Researcher: The target is an acyl carrier protein from a Gammaproteobacteria bacterium. The site spans helices and adjoining loops, mixing acidic and hydrophobic side chains with a few basic ones. The binder is an antibody Fv, numbered sequentially along each chain.

Target: MTDSQQIEQRIKRIIADKTKLDEADLHAGLNLEESGLDSFARIELILVIEEEFDIELSDSESANVATIADIVTLIAAKVGT

Starting Fv: VH: QVQLVQSGAEVKKPGSSVKVSCKASGGTFTSLSVSWVRQAPGQGLEWMGWIRQALDQTNYAQKFQGRVIITADESSNTAYMELNSLKSEDTAVYYCAKVVSSLILLGGILRKQINVIWGQGTMVTVSS VL: DIVLTQTPLSLPVSLGDQASISCRSSQSLDTSDGDSYLHWYLQKPGQSPKLLIYKASNRVSGVPDRFSGSGSGTDFTLKISRVEAEDLGVYFCSQRYPGKPETFGAGTKLELK

Predicted structure:
Amino acid sequence: MTDSQQIEQRIKRIIADKTKLDEADLHAGLNLEESGLDSFARIELILVIEEEFDIELSDSESANVATIADIVTLIAAKVGT
Amino acid sequence: QVQLVQSGAEVKKPGSSVKVSCKASGGTFTSLSVSWVRQAPGQGLEWMGWIRQALDQTNYAQKFQGRVIITADESSNTAYMELNSLKSEDTAVYYCAKVVSSLILLGGILRKQINVIWGQGTMVTVSS
Amino acid sequence: DIVLTQTPLSLPVSLGDQASISCRSSQSLDTSDGDSYLHWYLQKPGQSPKLLIYKASNRVSGVPDRFSGSGSGTDFTLKISRVEAEDLGVYFCSQRYPGKPETFGAGTKLELK
Repeated sequence: MTDSQQIEQRIKRIIADKTKLDEADLHAGLNLEESGLDSFARIELILVIEEEFDIELSDSESANVATIADIVTLIAAKVGT
Repeated sequence: QVQLVQSGAEVKKPGSSVKVSCKASGGTFTSLSVSWVRQAPGQGLEWMGWIRQALDQTNYAQKFQGRVIITADESSNTAYMELNSLKSEDTAVYYCAKVVSSLILLGGILRKQINVIWGQGTMVTVSS
Repeated sequence: DIVLTQTPLSLPVSLGDQASISCRSSQSLDTSDGDSYLHWYLQKPGQSPKLLIYKASNRVSGVPDRFSGSGSGTDFTLKISRVEAEDLGVYFCSQRYPGKPETFGAGTKLELK
């Protein structure tokens, strides 16, 4: 698996664990708000991601996340140095 | 509330190895990321390395390359630091530390906060 | 590795004094996201370090407001407006700049005159 594929798989597992969304229905293009996650649920997800990947996301970066692909891109940039 | 509990103090002979454990509890994370930092008596803090279990990544300080192995067991939420070929200069308190994130109310506004939670420390004494 | 230089290394005070501790970094700790990755810890005798200030100026919940942090780039300051007995110990700055090994200043011992 590529690094991005590893990040994506971990993100899907986190989302399935922390929300009622089914892991089998998760894909990179999935829009989190349209999937039923309110703003609190999305912020809470960001906190879990920060802890799991040992990264820090700014308020601006966190606010601009819409899809699983957005999350994967952001994490890859933070961990890929 | 995240807590880190470390294994007990150890007395070792030069040339031997030590393996210190760090058990995390009270968090909601599914994988463990921790750093290991040591402090020799009367000295400052020295970063040894970290593990980022979510990506199967480790990173070691150059000084410890080849002597330190950091691992984690997802099923027990426990990280380990093994230091090999011990010398008297390795006498120190060894800490694990974890960055945690939370939401707090500050003046009626919900904000992200980070903290760093440290284990209680493990004294490792290396003497003949 | 990023070198952090703290001054002073020893800071004798009387209770009620203002205290000021400097931390200088060998390279900028600012990132394009607007944060400065400089943190302040207090370590009391026989205890683990405890985070006081993260990202230069943010107090951890529960830290008294007499503690304040400031600075950016390479120059950072921790101030204690009125020193209390519980504030005595060793203060460390640290940096966790993304992608760099974590490093610590040598420490500043805040002690009674």

Modeller: All structures and outcomes here are computed, and only experiments could confirm them.

Researcher: Heavy-chain Val100, in CDR-H3, only grazes target Glu51. What does p.Val100Arg do?

Modeller: Predicted binding is improved, and this variant becomes the baseline. The arginine lies against Glu51 and forms a salt bridge with it. That charge pairing probably outweighs the loss of a bridge between light-chain Arg96 and target Glu56.

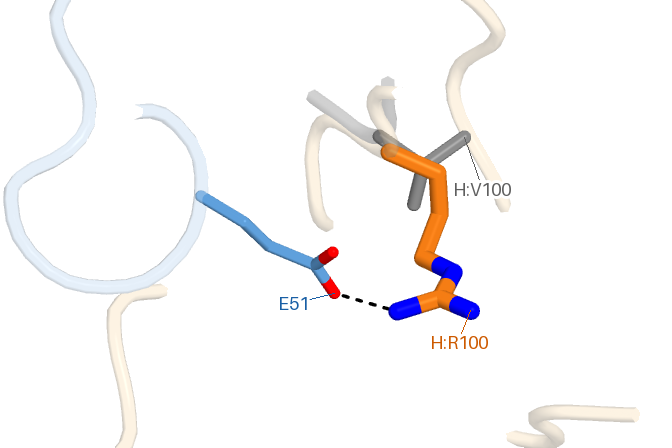
Heavy-chain p.Val100Arg beside target Glu51, with the old side chain gray, the new one orange and the target blue. In every panel, a dashed line is a polar contact in that particular model; the text follows the consensus of the predictions, so the two can differ.

Researcher: What about heavy-chain p.Leu55Gly/p.Ser101Val with light-chain p.Lys55Val? On the target, Leu55 contacts Gln6, Ile7, Phe53 and Val79, Ser101 meets Leu47, and Lys55 pairs with Glu56.

Modeller: Predicted binding is sharply reduced, and the Fv cannot be placed reliably. Removing both a hydrophobic anchor and a salt bridge is a plausible cause, though the mutations' effects cannot be separated.

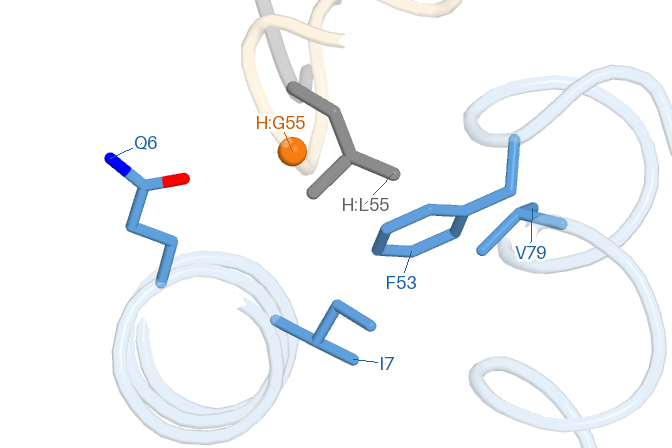
Heavy-chain p.Leu55Gly with target Gln6, Ile7, Phe53 and Val79.

Researcher: And light-chain p.Lys55Glu/p.Gly99Gln? Lys55, in CDR-L2, bridges to target Glu56, while Gly99, in CDR-L3, brushes target Thr81.

Modeller: The pair is predicted to be harmful. Gln99 hydrogen-bonds to the target's Ala77 backbone and touches Val79 and Gly80, but the new glutamate faces target Glu56. Repulsion probably costs more than those contacts return.

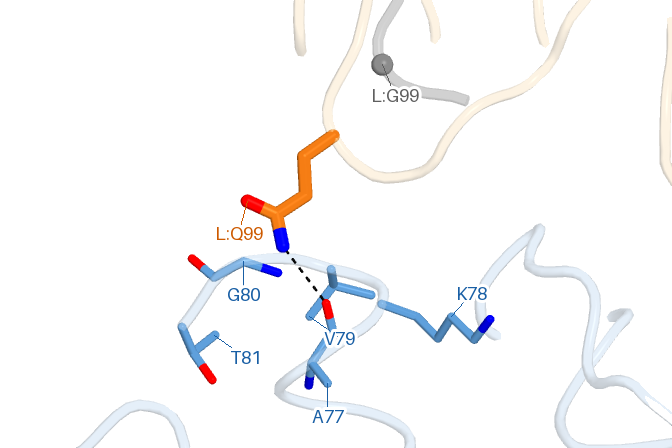
Light-chain p.Gly99Gln with target Ala77 through Thr81.

Researcher: In CDR-H3, Ser101 rests on target Leu47 and Gln113 has no lasting contact. How does heavy-chain p.Ser101Leu/p.Gln113Glu fare?

Modeller: It is predicted to be helpful, and both mutations join the baseline. Leu101 spreads across target Leu47, Glu50 and Glu51, and its backbone hydrogen-bonds to Glu51. Broader packing is the likely reason, although Glu113, still without a partner, may contribute.

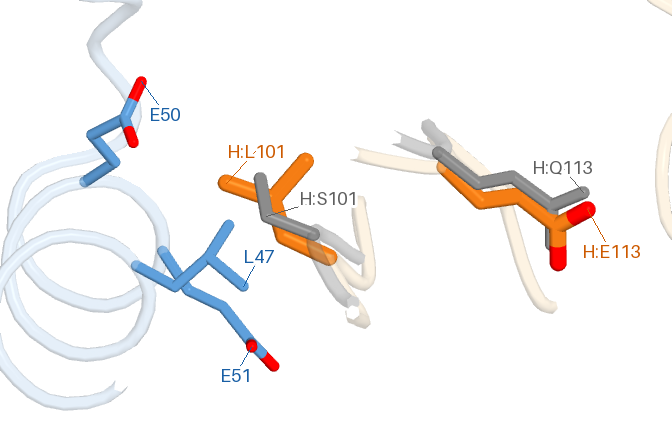
Heavy-chain p.Ser101Leu/p.Gln113Glu with target Leu47, Glu50 and Glu51.

Researcher: Neighbouring heavy-chain Ser102 hardly reaches target Leu47. What happens with p.Ser102Gly?

Modeller: Predicted binding is essentially unchanged, so the baseline stays. Glycine is just as peripheral, and a new salt bridge from light-chain Arg96 to target Asp54 brings no evident gain.

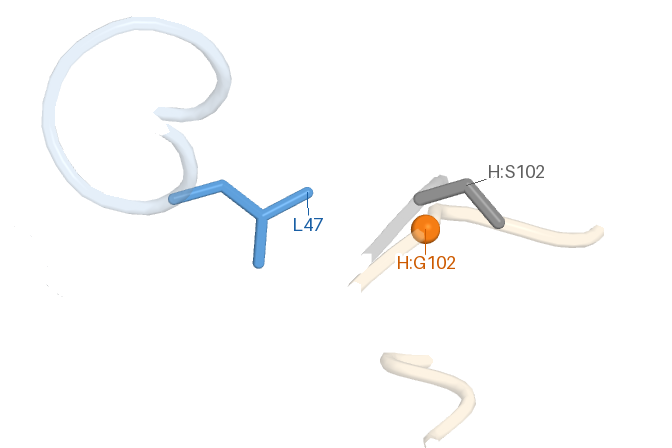
Heavy-chain p.Ser102Gly near target Leu47.

Researcher: Heavy-chain Ser33 hydrogen-bonds to the target's Glu52 backbone, and heavy-chain Ile114 skims target Glu56. What of p.Ser33Ala/p.Ile114Glu?

Modeller: It is predicted to be harmless but is not kept. Ala33 trades the hydrogen bond for contact with target Asp54. Glu114 sits near the like-charged Glu56, apparently at little cost.

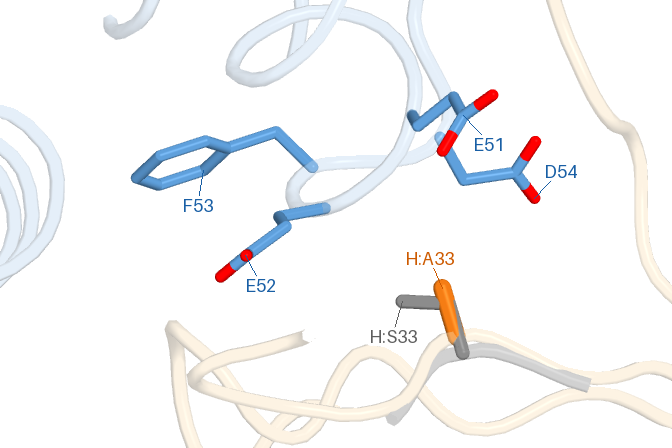
Heavy-chain p.Ser33Ala with target Glu51 through Asp54.

Researcher: And heavy-chain p.Ser33Ala alone, replacing that same partner of target Glu52?

Modeller: Again predicted binding is about unchanged, and serine stays. The alanine's contact with target Asp54 may offset the missing hydrogen bond.

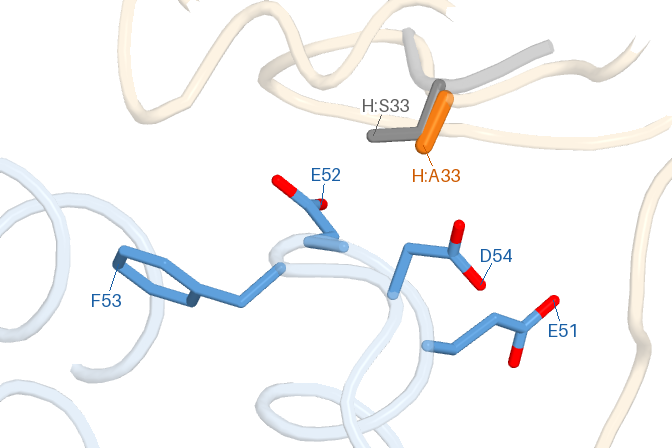
Heavy-chain p.Ser33Ala beside target Glu51, Glu52, Phe53 and Asp54.

Researcher: Consider heavy-chain p.Arg52Gly/p.Leu101Lys. Arg52 touches target Asp54 and bonds to its backbone, while Leu101 covers target Leu47, Glu50 and Glu51.

Modeller: The baseline holds, with predicted binding roughly unchanged. Gly52 loses contact, but Lys101 keeps much of the packing, bridges to Glu50 and bonds to the target's Ile55 backbone. Heavy-chain Trp50 also takes up Asp54, so gains and losses may cancel.

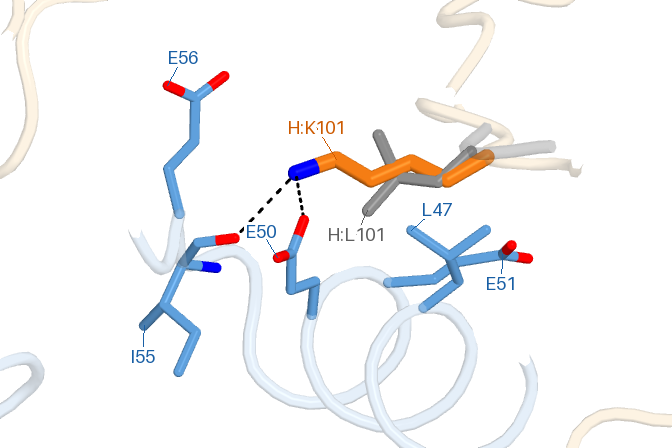
Heavy-chain p.Leu101Lys with target Leu47, Glu50, Glu51 and Ile55.

Researcher: Heavy-chain Leu106, in CDR-H3, has no persistent target contact. What does p.Leu106Glu do?

Modeller: The mutation is predicted to be harmless, and the baseline stands. Glutamate finds no partner either, which probably explains the indifference.

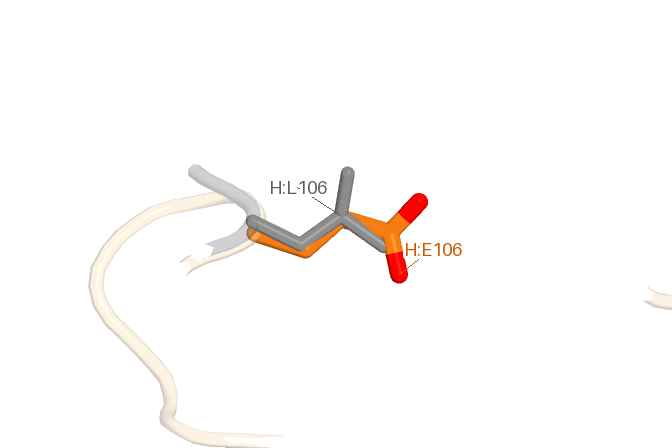
Heavy-chain p.Leu106Glu, with no target residue close enough to draw.

Researcher: How about heavy-chain p.Ser102Tyr/p.Leu110Tyr? Ser102 grazes target Leu47, and Leu110 leans on target Phe40.

Modeller: Predicted binding is effectively unchanged, and neither is adopted. Each tyrosine repeats its predecessor's contact, so the rings seem to add little.

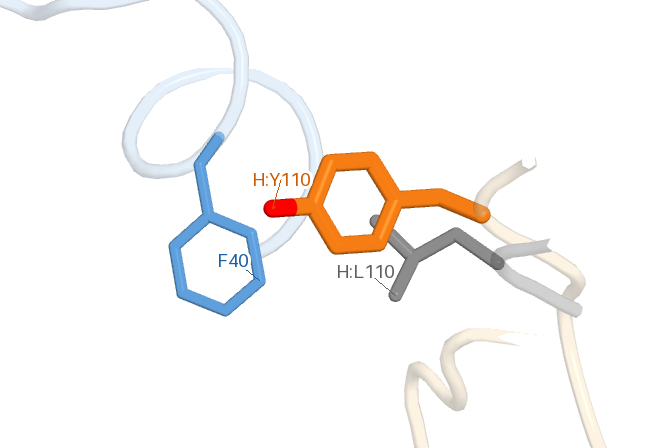
Heavy-chain p.Leu110Tyr with target Phe40.

Researcher: Take heavy-chain p.Ser31Asn/p.Lys98Ala/p.Val99Leu. Ser31 bonds to target Glu52 through both backbone and side chain. Lys98 and Val99 brush target Glu51, and Val99 also brushes Asp54.

Modeller: Together they are predicted to be very harmful. Asn31 still bonds to Glu52 but loses the backbone bond, Ala98 has no stable contact, and Leu99 stays marginal. Heavy-chain Thr28 and Thr30 release target Lys18 and Ile14, respectively. CDR-H1 seems to be unseated, though no single mutation can be blamed.

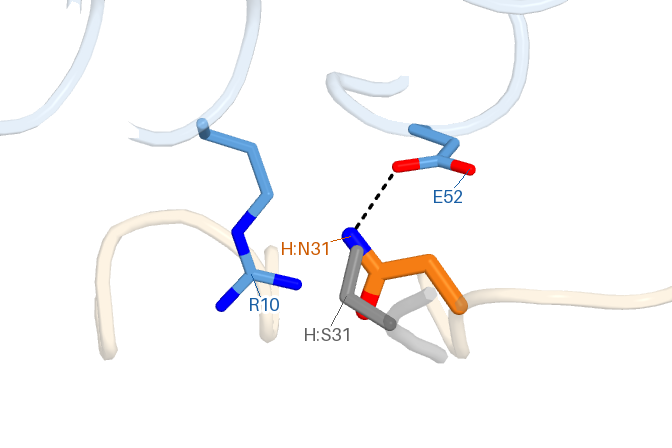
Heavy-chain p.Ser31Asn with target Arg10 and Glu52.

Researcher: Heavy-chain Lys112 lies along target Leu47, bridges to Glu50 and bonds to the Leu57 backbone. What follows from p.Lys112Trp?

Modeller: Predicted binding is greatly reduced, with no dependable bound arrangement. Lysine's slender chain and charged tip probably suit this mixed hydrophobic and acidic spot in a way that a bulky neutral ring cannot.

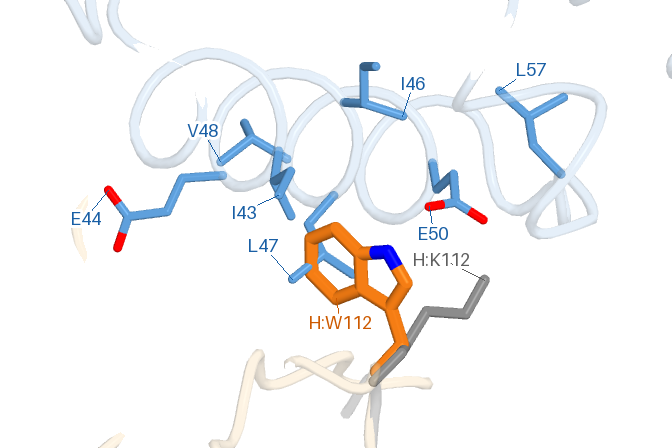
Heavy-chain p.Lys112Trp laid onto the earlier design's pose, with target Leu47, Glu50 and Leu57.

Researcher: And heavy-chain p.Thr30Asp/p.Ser33Tyr/p.Ser102Asn? Thr30 hydrogen-bonds to target Arg10 and Glu52 and touches Ile14 and Asp17. Ser33 bonds to the Glu52 backbone, and Ser102 skims target Leu47.

Modeller: This variant is predicted to be strongly harmful. Tyr33 engages target Asp54 and Asn102 stays peripheral, but Asp30 holds none of the threonine's contacts. Heavy-chain Thr28 and Ser31 lose backbone bonds too. An acid may be unwelcome beside Asp17 and Glu52, or the bulky tyrosine may displace the loop.

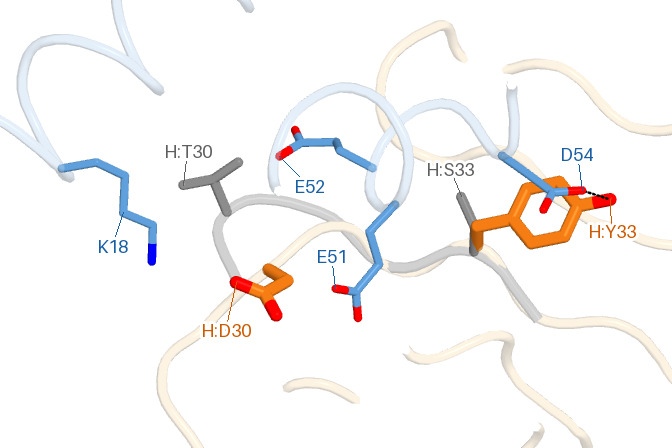
Heavy-chain p.Thr30Asp/p.Ser33Tyr with target Lys18, Glu51, Glu52 and Asp54, the old binder laid onto the new pose.

Researcher: What about heavy-chain p.Lys98Asn with light-chain p.Lys55His? The former lysine grazes target Glu51, and the latter bridges to target Glu56.

Modeller: Predicted binding is much reduced. His55 makes a hydrogen bond in place of the salt bridge, Asn98 loses contact, and CDR-H1 again releases target Lys18 and Ile14. Removing positive charges near an acidic surface is a plausible cause.

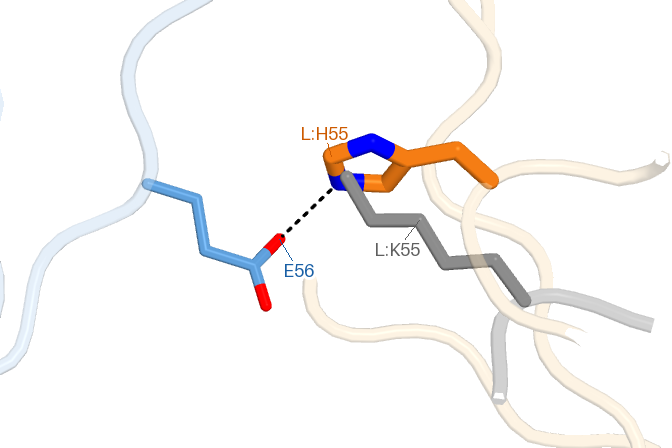
Light-chain p.Lys55His with target Glu56.

Researcher: Suppose heavy-chain p.Ser102Gly/p.Leu106Glu comes with light-chain p.Pro101Thr. Ser102 just reaches target Leu47, and the other two have no regular contact.

Modeller: Predicted binding is improved, and all three enter the baseline. None gains a contact itself, but heavy-chain Ala54 bonds through its backbone to target Gln6, and light-chain Arg96 and Pro98 engage target Asp54. Each heavy-chain mutation is neutral alone, so replacing the proline may let CDR-L3 settle differently, or the combination may matter. The contacts do not decide this.

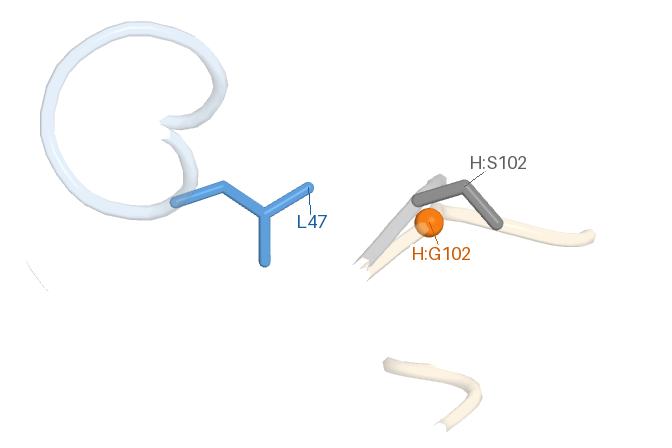
Heavy-chain p.Ser102Gly beside target Leu47.

Researcher: Heavy-chain Ala54 also sits against target Arg10 and Phe53, while heavy-chain Ile114 brushes target Glu56. How does p.Ala54Trp/p.Ile114Asn do?

Modeller: Here predicted binding is reduced. Trp54 extends to target Ile14 and Glu52 but loses the Gln6 bond, and Asn114 has no stable partner. Heavy-chain Thr28 and Thr30 lose target Lys18 and Ile14, suggesting that the ring crowds CDR-H1.

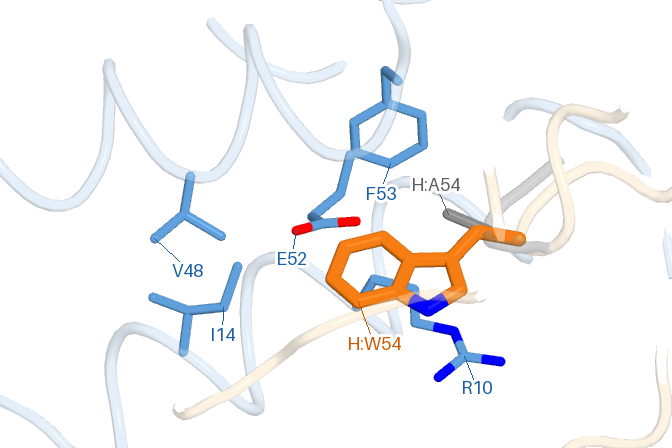
Heavy-chain p.Ala54Trp with target Arg10, Ile14, Glu52 and Phe53.

Researcher: And heavy-chain p.Asp56Asn/p.Ile114Asn? Asp56 hydrogen-bonds to target Gln6, and Ile114 lightly touches target Glu56.

Modeller: The pair is predicted to be harmless and is not carried forward. Asn56 preserves the Gln6 bond, and Asn114 bonds to Glu56. This tolerance points to tryptophan as the likelier problem in the preceding variant.

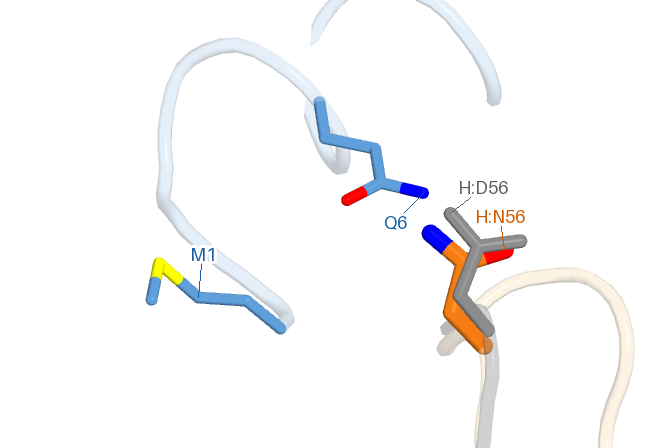
Heavy-chain p.Asp56Asn with target Met1 and Gln6.

Researcher: Which design comes out best overall?

Modeller: The one carrying heavy-chain p.Val100Arg/p.Ser101Leu/p.Ser102Gly/p.Leu106Glu/p.Gln113Glu and light-chain p.Pro101Thr. Its predicted binding is greatly improved over the start, and its interface is modelled with confidence.

Final Fv: VH: QVQLVQSGAEVKKPGSSVKVSCKASGGTFTSLSVSWVRQAPGQGLEWMGWIRQALDQTNYAQKFQGRVIITADESSNTAYMELNSLKSEDTAVYYCAKVRLGLILEGGILRKEINVIWGQGTMVTVSS VL: DIVLTQTPLSLPVSLGDQASISCRSSQSLDTSDGDSYLHWYLQKPGQSPKLLIYKASNRVSGVPDRFSGSGSGTDFTLKISRVEAEDLGVYFCSQRYPGKTETFGAGTKLELK

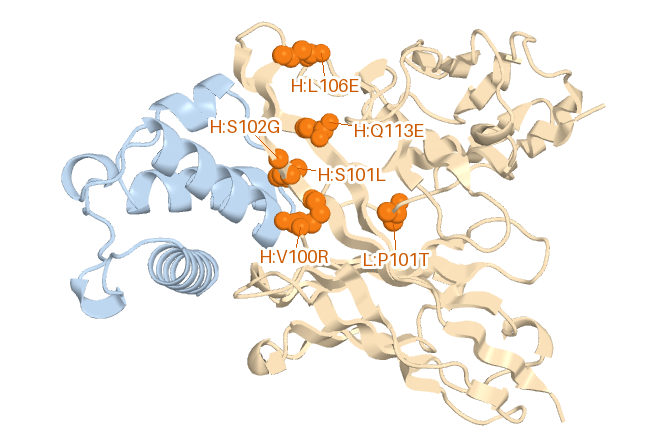
The final complex, with the target pale blue, the binder pale orange and side chains that differ from the start as orange spheres.

Researcher: What does this target want from a binder?

Modeller: The predictions favor positive side chains facing its acidic stretch: heavy-chain Arg100 at target Glu51, heavy-chain Lys112 at Glu50, and light-chain Lys55 at Glu56. Single mutations support the first two, while the third rests on combined variants.

They also favor hydrophobic cover, with heavy-chain Leu55 against target Ile7, Phe53 and Val79, and heavy-chain Leu101, Leu103 and Leu110 along the target helix bearing Phe40, Ile43 and Leu47. Lysine's long chain may also serve at heavy-chain position 101. Small polar residues suit CDR-H1, where Thr28, Thr30 and Ser31 hydrogen-bond around target Lys18 and Glu52. Heavy-chain positions 102 and 106 tolerate change.

The modelled outcomes argue against tryptophan at heavy-chain position 112. Less certainly, they argue against bulk at heavy-chain 54, glycine at heavy-chain 55, loss of heavy-chain Lys98, and acids at heavy-chain 30 or light-chain 55. New contacts elsewhere do not appear to make up for loosening CDR-H1.